# Nanobody variants against an Erysipelotrichaceae NDRG family protein

The target is an NDRG family protein from Erysipelotrichaceae.

Target sequence: MSSNLKNKIKLYFDQNWYDETIPDEVRERYDDEFESIIKEYKWNNVYPVLKDILINDCNDEASIVNWCHHFWDYALIYEYKVPNPEMLVAYLYSKVDIVNNSDAFDILDTIAISVLPINLMETPCYAANADPKIQHRIEDLKSGKIQF

Starting nanobody, numbered sequentially along the chain: QVQLQESGGGLVQAGGSLRLSCAASGRTSGVYTYGWFRKAPGKEREFVAAIRWSSGRTYYADSVKGRFAFSRDNAKNTVYLQMNSLKPEDTAVYYCVASLLRTMRVDLERAYAYWGQGTQVTVSS

Backbone model:
Amino acid sequence: MSSNLKNKIKLYFDQNWYDETIPDEVRERYDDEFESIIKEYKWNNVYPVLKDILINDCNDEASIVNWCHHFWDYALIYEYKVPNPEMLVAYLYSKVDIVNNSDAFDILDTIAISVLPINLMETPCYAANADPKIQHRIEDLKSGKIQF
Amino acid sequence: QVQLQESGGGLVQAGGSLRLSCAASGRTSGVYTYGWFRKAPGKEREFVAAIRWSSGRTYYADSVKGRFAFSRDNAKNTVYLQMNSLKPEDTAVYYCVASLLRTMRVDLERAYAYWGQGTQVTVSS
């Protein structure tokens, strides 16, 4: 994968960090900027780089949550396929303390709803009702039995 | 963590008005966006309106612009949808929705993790 694309995405993340005080028009610009990267490089080339960044360069809970906010716009808006979405969801839950971080809970729950085949009206709060298969994957990831 | 309870639905003649209410409870301090979606028989759910909690900025589907007004009462954690000049085409179950996400994609139902039970609005000719 091109190191140029990885550096471009990392620069975008660093310059466009999500926070609660960002005006709506600035948030719209952030969404447009990331969309232009997808249009230029194509989703099939962008997603593996996003995954690499998540695994290797998001070294704290805050950077993972920031990654999730940016990722969610693309998974939801474009309905692009996410390879092995159960493992992505399990990985995120294994790395983030959703009990004590309500922002992390909400974005992770929304990602799960966006990438898994879930009926929103029947499972409006996925994190509270997570599939036992996903729960087992979380446990195995935390213990080191499996890797994402 | 956010519970939503709709009220104010009912039967009304065409040209009439109704005011829907949605009371929010639970972890409401983090809600960025409230909205309304509706489901008519034989149709997909469709976006009606949204309000950004902090700014009060409102968004409307083209089919309801100028007829519907979305508002809030911060003290009561309640949002309202004033529906004027009602048409038979507005007949639907109306769902209050909430999102804790900062996305500007307020018209996508997948942006909303929290959904009320719905309230029936019936507009007769």

All structures and binding outcomes described here come from computation rather than measurement.

## 1. Positions 55, 101 and 103

The first variant combines S to T at position 55 in CDR2 with L to Q at position 101 and T to N at position 103 in CDR3, and is expected to make little difference. Neither it nor the starting nanobody can be placed reliably on the target, so there are no contacts to compare. The starting design remains the parent sequence.

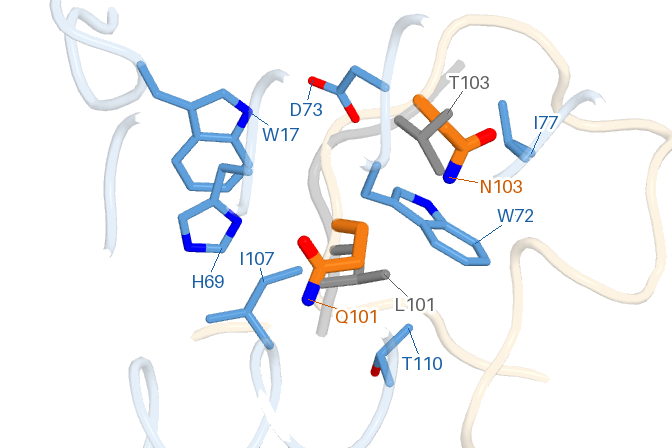
L to Q at position 101 and T to N at position 103 near target W17, W72 and D73, with old side chains gray, new ones orange and target residues blue. The close-ups each come from a single predicted structure, whose polar contacts are dashed; the discussion ignores those that don't recur across predictions.

## 2. Positions 32 and 109

With Y to E at position 32 in CDR1 and E to D at position 109 in CDR3, the modelled interface is essentially no better or worse. Neither new acidic side chain finds a lasting partner on the target, and the mutations are set aside.

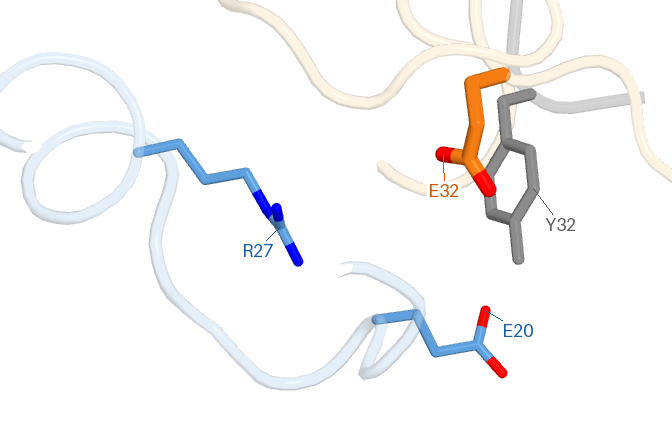
Y to E at position 32, with target E20 and R27.

## 3. Positions 52, 103 and 105

R to G at position 52 in CDR2, together with T to L at position 103 and R to L at position 105 in CDR3, is expected to hurt. The binding mode is still unresolved, so contacts cannot explain the decline. Removing positive charge may be unfavorable against a target rich in aspartate and glutamate. The parent sequence stays.

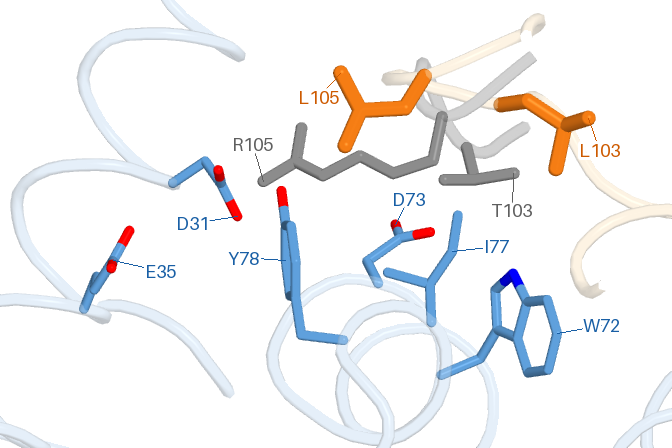
R to L at position 105 and T to L at position 103, with target D31, E35, D73 and Y78.

## 4. Positions 27, 100 and 108

A variant carrying R to L at position 27 in CDR1, plus L to R at position 100 and L to K at position 108 in CDR3, is expected to be a stronger binder. A defined binding mode now appears. The binder's R100 grazes target W17 and D106, and its K108 rests against target I77, while its L27 makes no consistent contact.

Trading CDR3 leucines for basic residues plausibly suits the acidic surface, and lysine's hydrocarbon stem can still cover an isoleucine. No one mutation can be given the credit. All three enter the parent sequence.

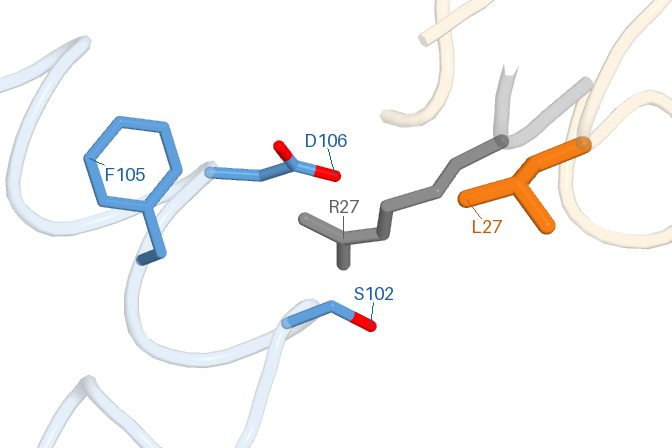
R to L at position 27, with target S102, F105 and D106.

## 5. Position 105

The modelled interface deteriorates with R to Y at position 105. In the parent, this CDR3 arginine lies against target Y78; with tyrosine, the nanobody no longer has a dependable placement. Target D31 and D73 are nearby, so a flexible, positive side chain probably fits this spot better than a neutral ring. Arginine is retained.

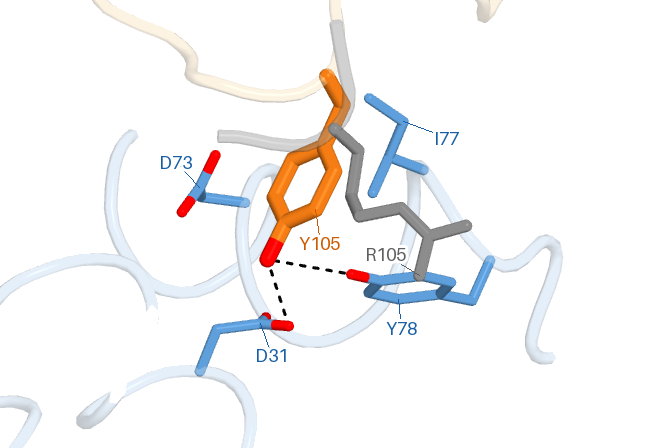
R to Y at position 105, with target D31, D73, I77 and Y78.

## 6. Position 101

L to A at position 101 is expected to neither help nor hurt appreciably. Alanine still touches target W72, as leucine does, which suggests that leucine's full bulk is unnecessary. Elsewhere, the binder's R102 leaves target W17 for Y18, and its R110 loses a hydrogen bond to target S114. The parent sequence keeps its leucine.

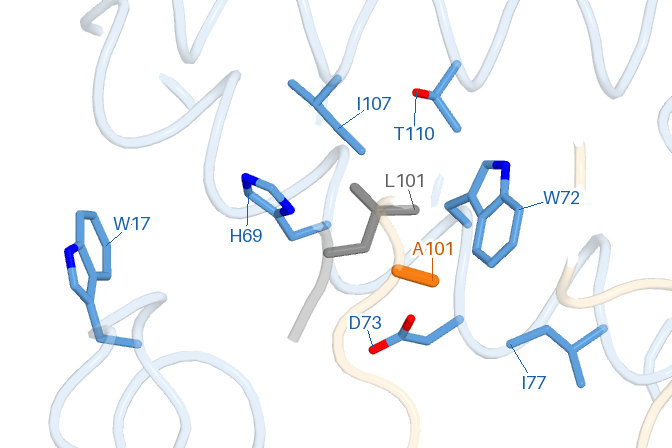
L to A at position 101, with target W17, W72 and I107.

## 7. Positions 57, 100 and 104

Combining R to S at position 57 in CDR2, R to L at position 100 and M to R at position 104 gives what is expected to be a weaker binder. The nanobody's placement becomes uncertain.

In the parent, binder R57 forms salt bridges with target E25 and E28, binder R100 brushes target W17 and D106, and binder M104 lies along target D24, R27 and E28. Serine cannot replace those salt bridges, and an arginine at position 104 might be repelled by target R27. These possible causes cannot be separated, and none of the mutations is kept.

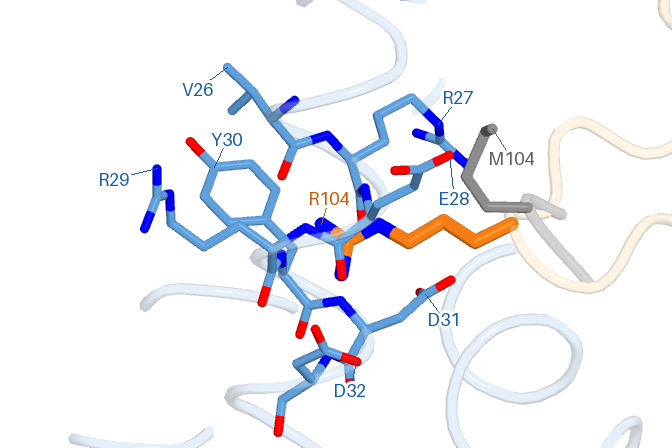
M to R at position 104, with the variant laid onto the earlier design's pose beside target R27, E28 and D31.

## 8. Positions 101 and 110

L to V at position 101 and R to K at position 110, both in CDR3, are together expected to help. The nanobody shifts on the target. Valine keeps leucine's contact with target W72 and also meets D106 and I107. The old arginine hydrogen-bonds to target S114 and the L76 backbone and lies against I77 and E79; the lysine instead bonds to the I113 backbone and touches S114.

The binder's R100 now settles against target D106, its Y32 meets target E20, and its R102 exchanges target W17 for the E20 backbone. Smaller side chains may let the loop seat more closely, though either mutation could be responsible. Both are carried forward.

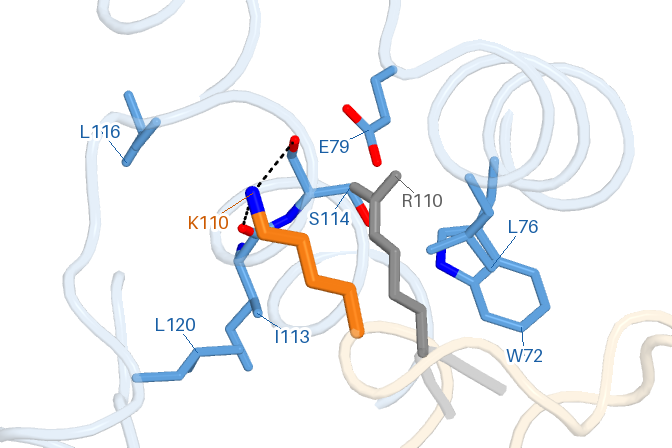
R to K at position 110, with target L76, E79, I113 and S114.

## 9. Position 113

With A to R at position 113, near the end of CDR3, the modelled interface improves greatly. Alanine only skims target T110 and I113. Arginine extends along target D109 and I113, forms a salt bridge with D109, and hydrogen-bonds to the backbone of P124 and Y126 in a target loop.

As the only mutation, it accounts for the gain. The likely reason is that the site uses the whole side chain: the stem covers nonpolar surface, while the guanidinium tip satisfies a carboxylate and backbone carbonyls. R113 joins the parent sequence.

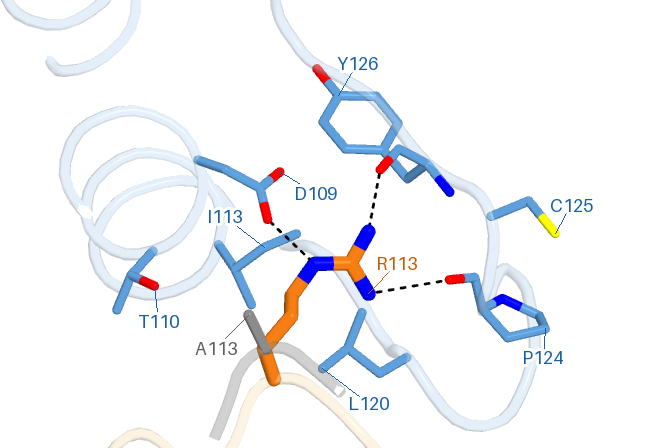
A to R at position 113, with target D109, I113, P124 and Y126.

## 10. Positions 57 and 100

Pairing R to S at position 57 with R to L at position 100 is expected to hurt badly. Serine gives up the salt bridge to target E28 and only grazes D24. Leucine still touches target D106 but cannot form the salt bridge that arginine now makes there.

The nanobody moves, bringing its R52 near the like charge of target R27 and pulling its V101 off target D106. New hydrogen bonds from binder Y32 and S55 evidently do not compensate. The lost charge pairing is a likely cause, with each position's share unknown. The parent sequence is unchanged.

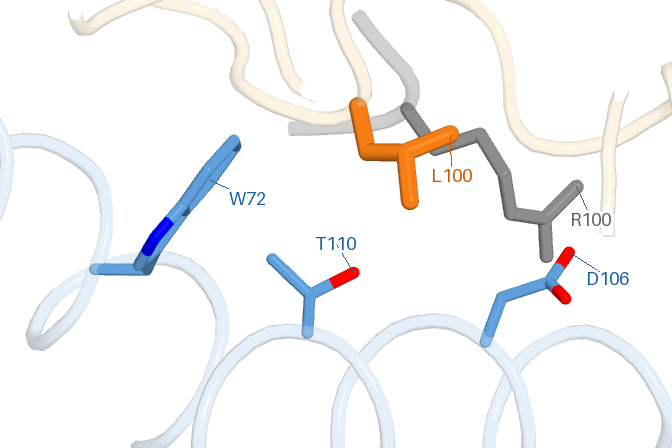
R to L at position 100, with the old binder laid onto the new pose beside target W72, D106 and T110.

## 11. Positions 57, 101 and 105

The variant with R to Y at position 57, V to Y at position 101 and R to I at position 105 is expected to be a much weaker binder. It has no well-defined binding mode.

In the parent, binder R57 pairs with target E28, and binder R105 pairs with target E35 while lying against L76 and I77. Neutral replacements cannot make those salt bridges. Tyrosine may also be too large for valine's place among target W72, D106 and I107. The mutations are dropped.

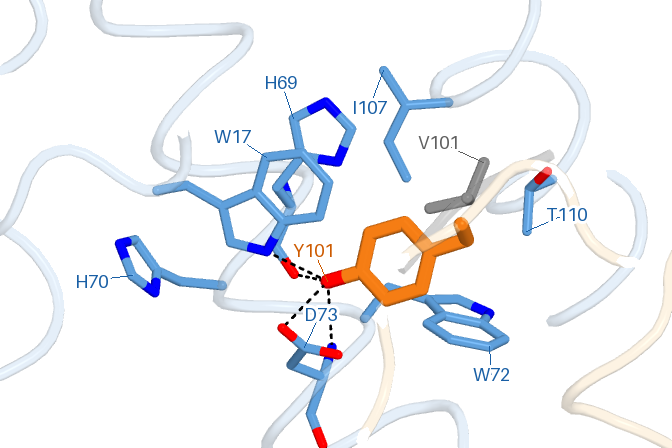
V to Y at position 101, with target W17, W72, D73 and I107.

## 12. Position 99

S to D at position 99 in CDR3 makes the modelled interface deteriorate sharply. Serine has only a glancing contact with target W72, and aspartate holds none. The nanobody shifts, and neighboring R100 loses its salt bridge and packing with target D106, although binder R102 regains target W17.

A negative charge here may be repelled by the acidic target or may divert R100 from its partner. A residue with little direct contact can therefore still matter greatly. Serine stays.

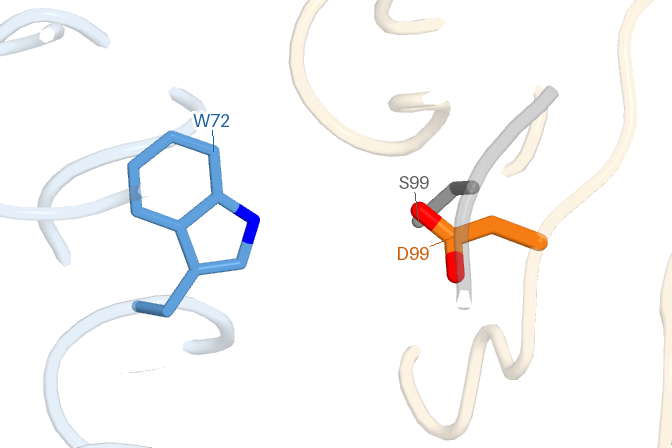
S to D at position 99, with target W72.

## 13. Positions 57, 103 and 111

Taken together, R to K at position 57, T to N at position 103 and A to F at position 111 are expected to hurt substantially. Lysine preserves the salt bridge to target E28. Threonine fits against target W72 and L76 and hydrogen-bonds to D73, whereas asparagine only brushes W72 and D73.

Phenylalanine at CDR3 position 111 touches the same target residues as alanine, W72 and L76, so its bulk may simply crowd the loop. Binder Y32 also loses target E20, and binder M104 loses target D24. The blame cannot be divided, and the parent sequence stands.

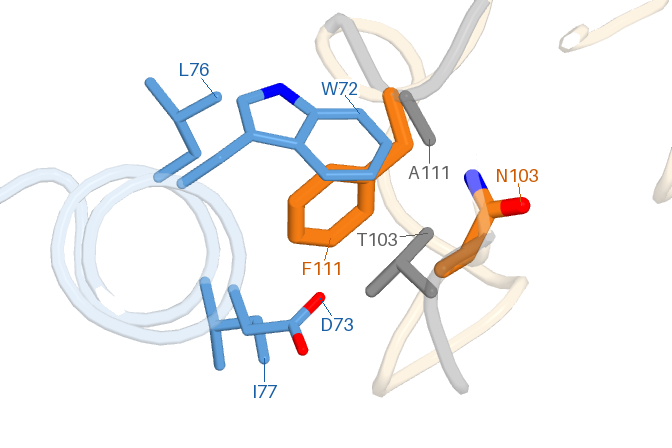
T to N at position 103 and A to F at position 111, with target W72, D73, L76 and I77.

## 14. Position 31

The modelled interface is about the same after V to I at position 31. Neither side chain engages the target consistently from this CDR1 site, so the extra carbon probably has nothing to act on. Valine remains.

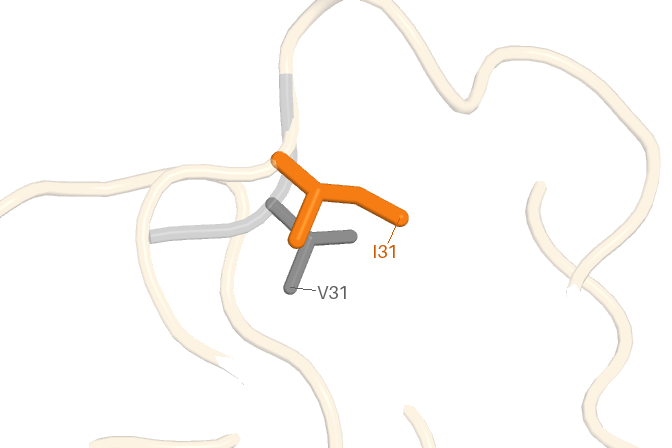
V to I at position 31, with no target residue close enough to be drawn.

## 15. Positions 27 and 57

L to R at position 27, restoring the starting residue, and R to H at position 57 yield what is expected to be a stronger binder. Where leucine has no stable contact, the binder's R27 hydrogen-bonds to target S102 and forms a salt bridge with D106. Histidine loses the salt bridge to target E28 and finds no regular partner.

Binder R102 gains contacts with target W17 and R27, while binder Y32 and Y95 leave target E20 and M121, respectively. The new CDR1 contacts plausibly outweigh the losses, though neither mutation is tested alone. Arginine at position 57 is dispensable in this setting, so its removal need not explain the earlier declines. This variant becomes the parent sequence.

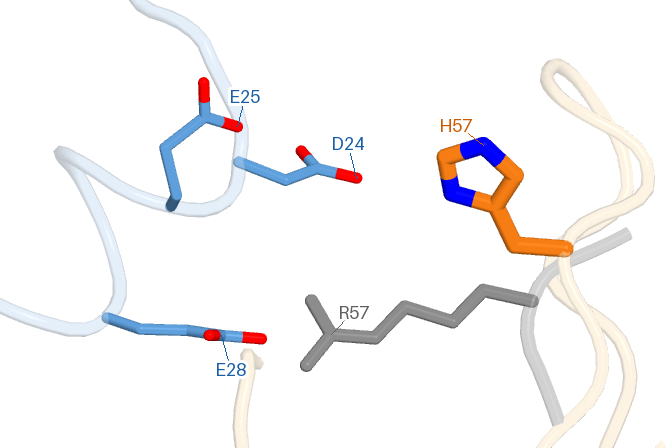
R to H at position 57, with target D24, E25 and E28.

## 16. Positions 101 and 113

V to F at position 101 with R to W at position 113 is expected to give a far weaker binder. Phenylalanine leaves valine's site on target D106 and I107 and only skims W17, W72 and D73. Tryptophan lies against target W72, D106, I107 and T110, abandoning arginine's salt bridge to D109 and its hydrogen bonds to the P124 and Y126 backbone.

The nanobody shifts, and its T103 and M104 lose their hydrogen bonds to target D73. Aromatic bulk appears to be a poor substitute for the parent's fit and polar contacts. Neither mutation is adopted.

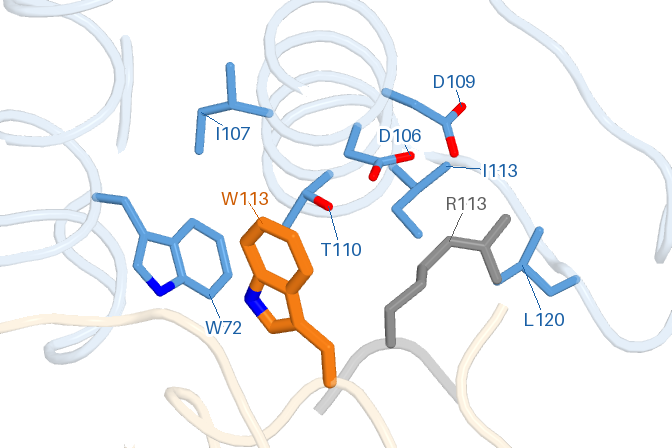
R to W at position 113, with target W72, D106, D109 and I113.

## 17. Positions 27 and 102

With R to N at position 27 and R to I at position 102, the modelled interface deteriorates. The shorter, neutral asparagine loses arginine's bonds to target S102 and D106. Isoleucine still touches target W17 but loses the hydrogen bond to its backbone and the contact with target R27. Binder Q1 also leaves target F105.

Relieving the like-charge approach between binder R102 and target R27 apparently does not repay these losses. The parent sequence is retained.

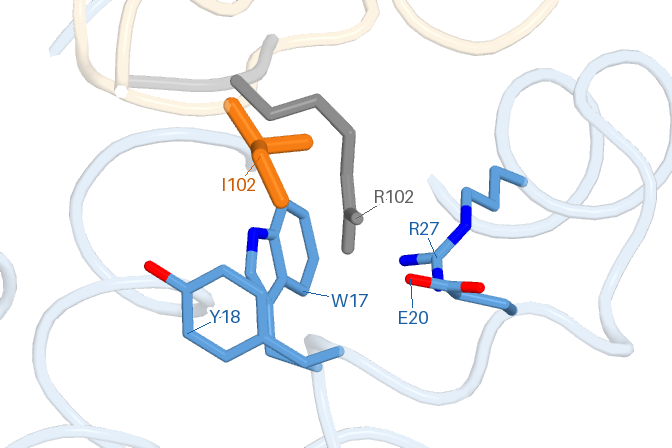
R to I at position 102, with target W17, Y18, E20 and R27.

## The resulting design and the target's preferences

Variant 15 is the best overall. It has a confidently modelled interface and is expected to be a far stronger binder than the start, from which it differs by H57, R100, V101, K108, K110 and R113.

Final sequence: QVQLQESGGGLVQAGGSLRLSCAASGRTSGVYTYGWFRKAPGKEREFVAAIRWSSGHTYYADSVKGRFAFSRDNAKNTVYLQMNSLKPEDTAVYYCVASRVRTMRVDKEKAYRYWGQGTQVTVSS

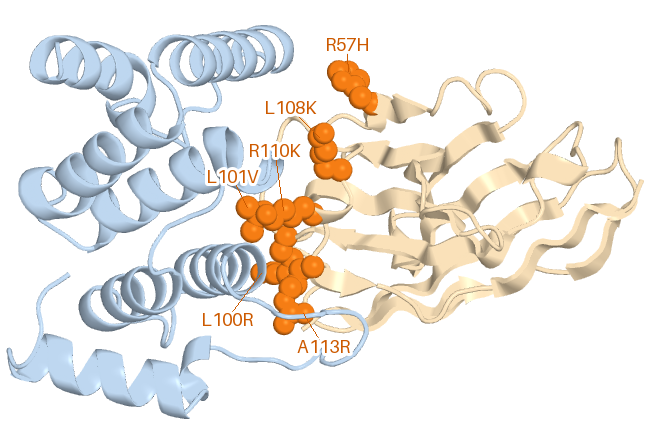
The whole final complex, with the target pale blue, the binder pale orange and side chains that differ from the start as orange spheres.

The predictions favor a CDR3-led interface with long, basic side chains placed against the target's acids. The clearest case is binder R113, which joins target D109 to the P124 and Y126 backbone. Binder R105, also supported by a single mutation, pairs with target D32 and lies against I77 and Y78. Binder R27 and R100 share target D106, and binder R52 pairs with target D24.

Between these charges, the predictions favor compact residues: binder V101 against target D106 and I107, and binder T103 hydrogen-bonded to target D73. The backbone of binder M104 also bonds to target D73, and binder R102 bonds to the target W17 backbone. Binder K108 and K110 rest against target I77, while framework Q1 and W115 cover target F105 and M121, respectively.

The predictions argue against aspartate at binder position 99, tyrosine at 105 and neutral replacements for the arginines that pair with target D106 and D109. Large aromatic rings at binder positions 101, 111 and 113 also look unfavorable, although they are tested only alongside other mutations.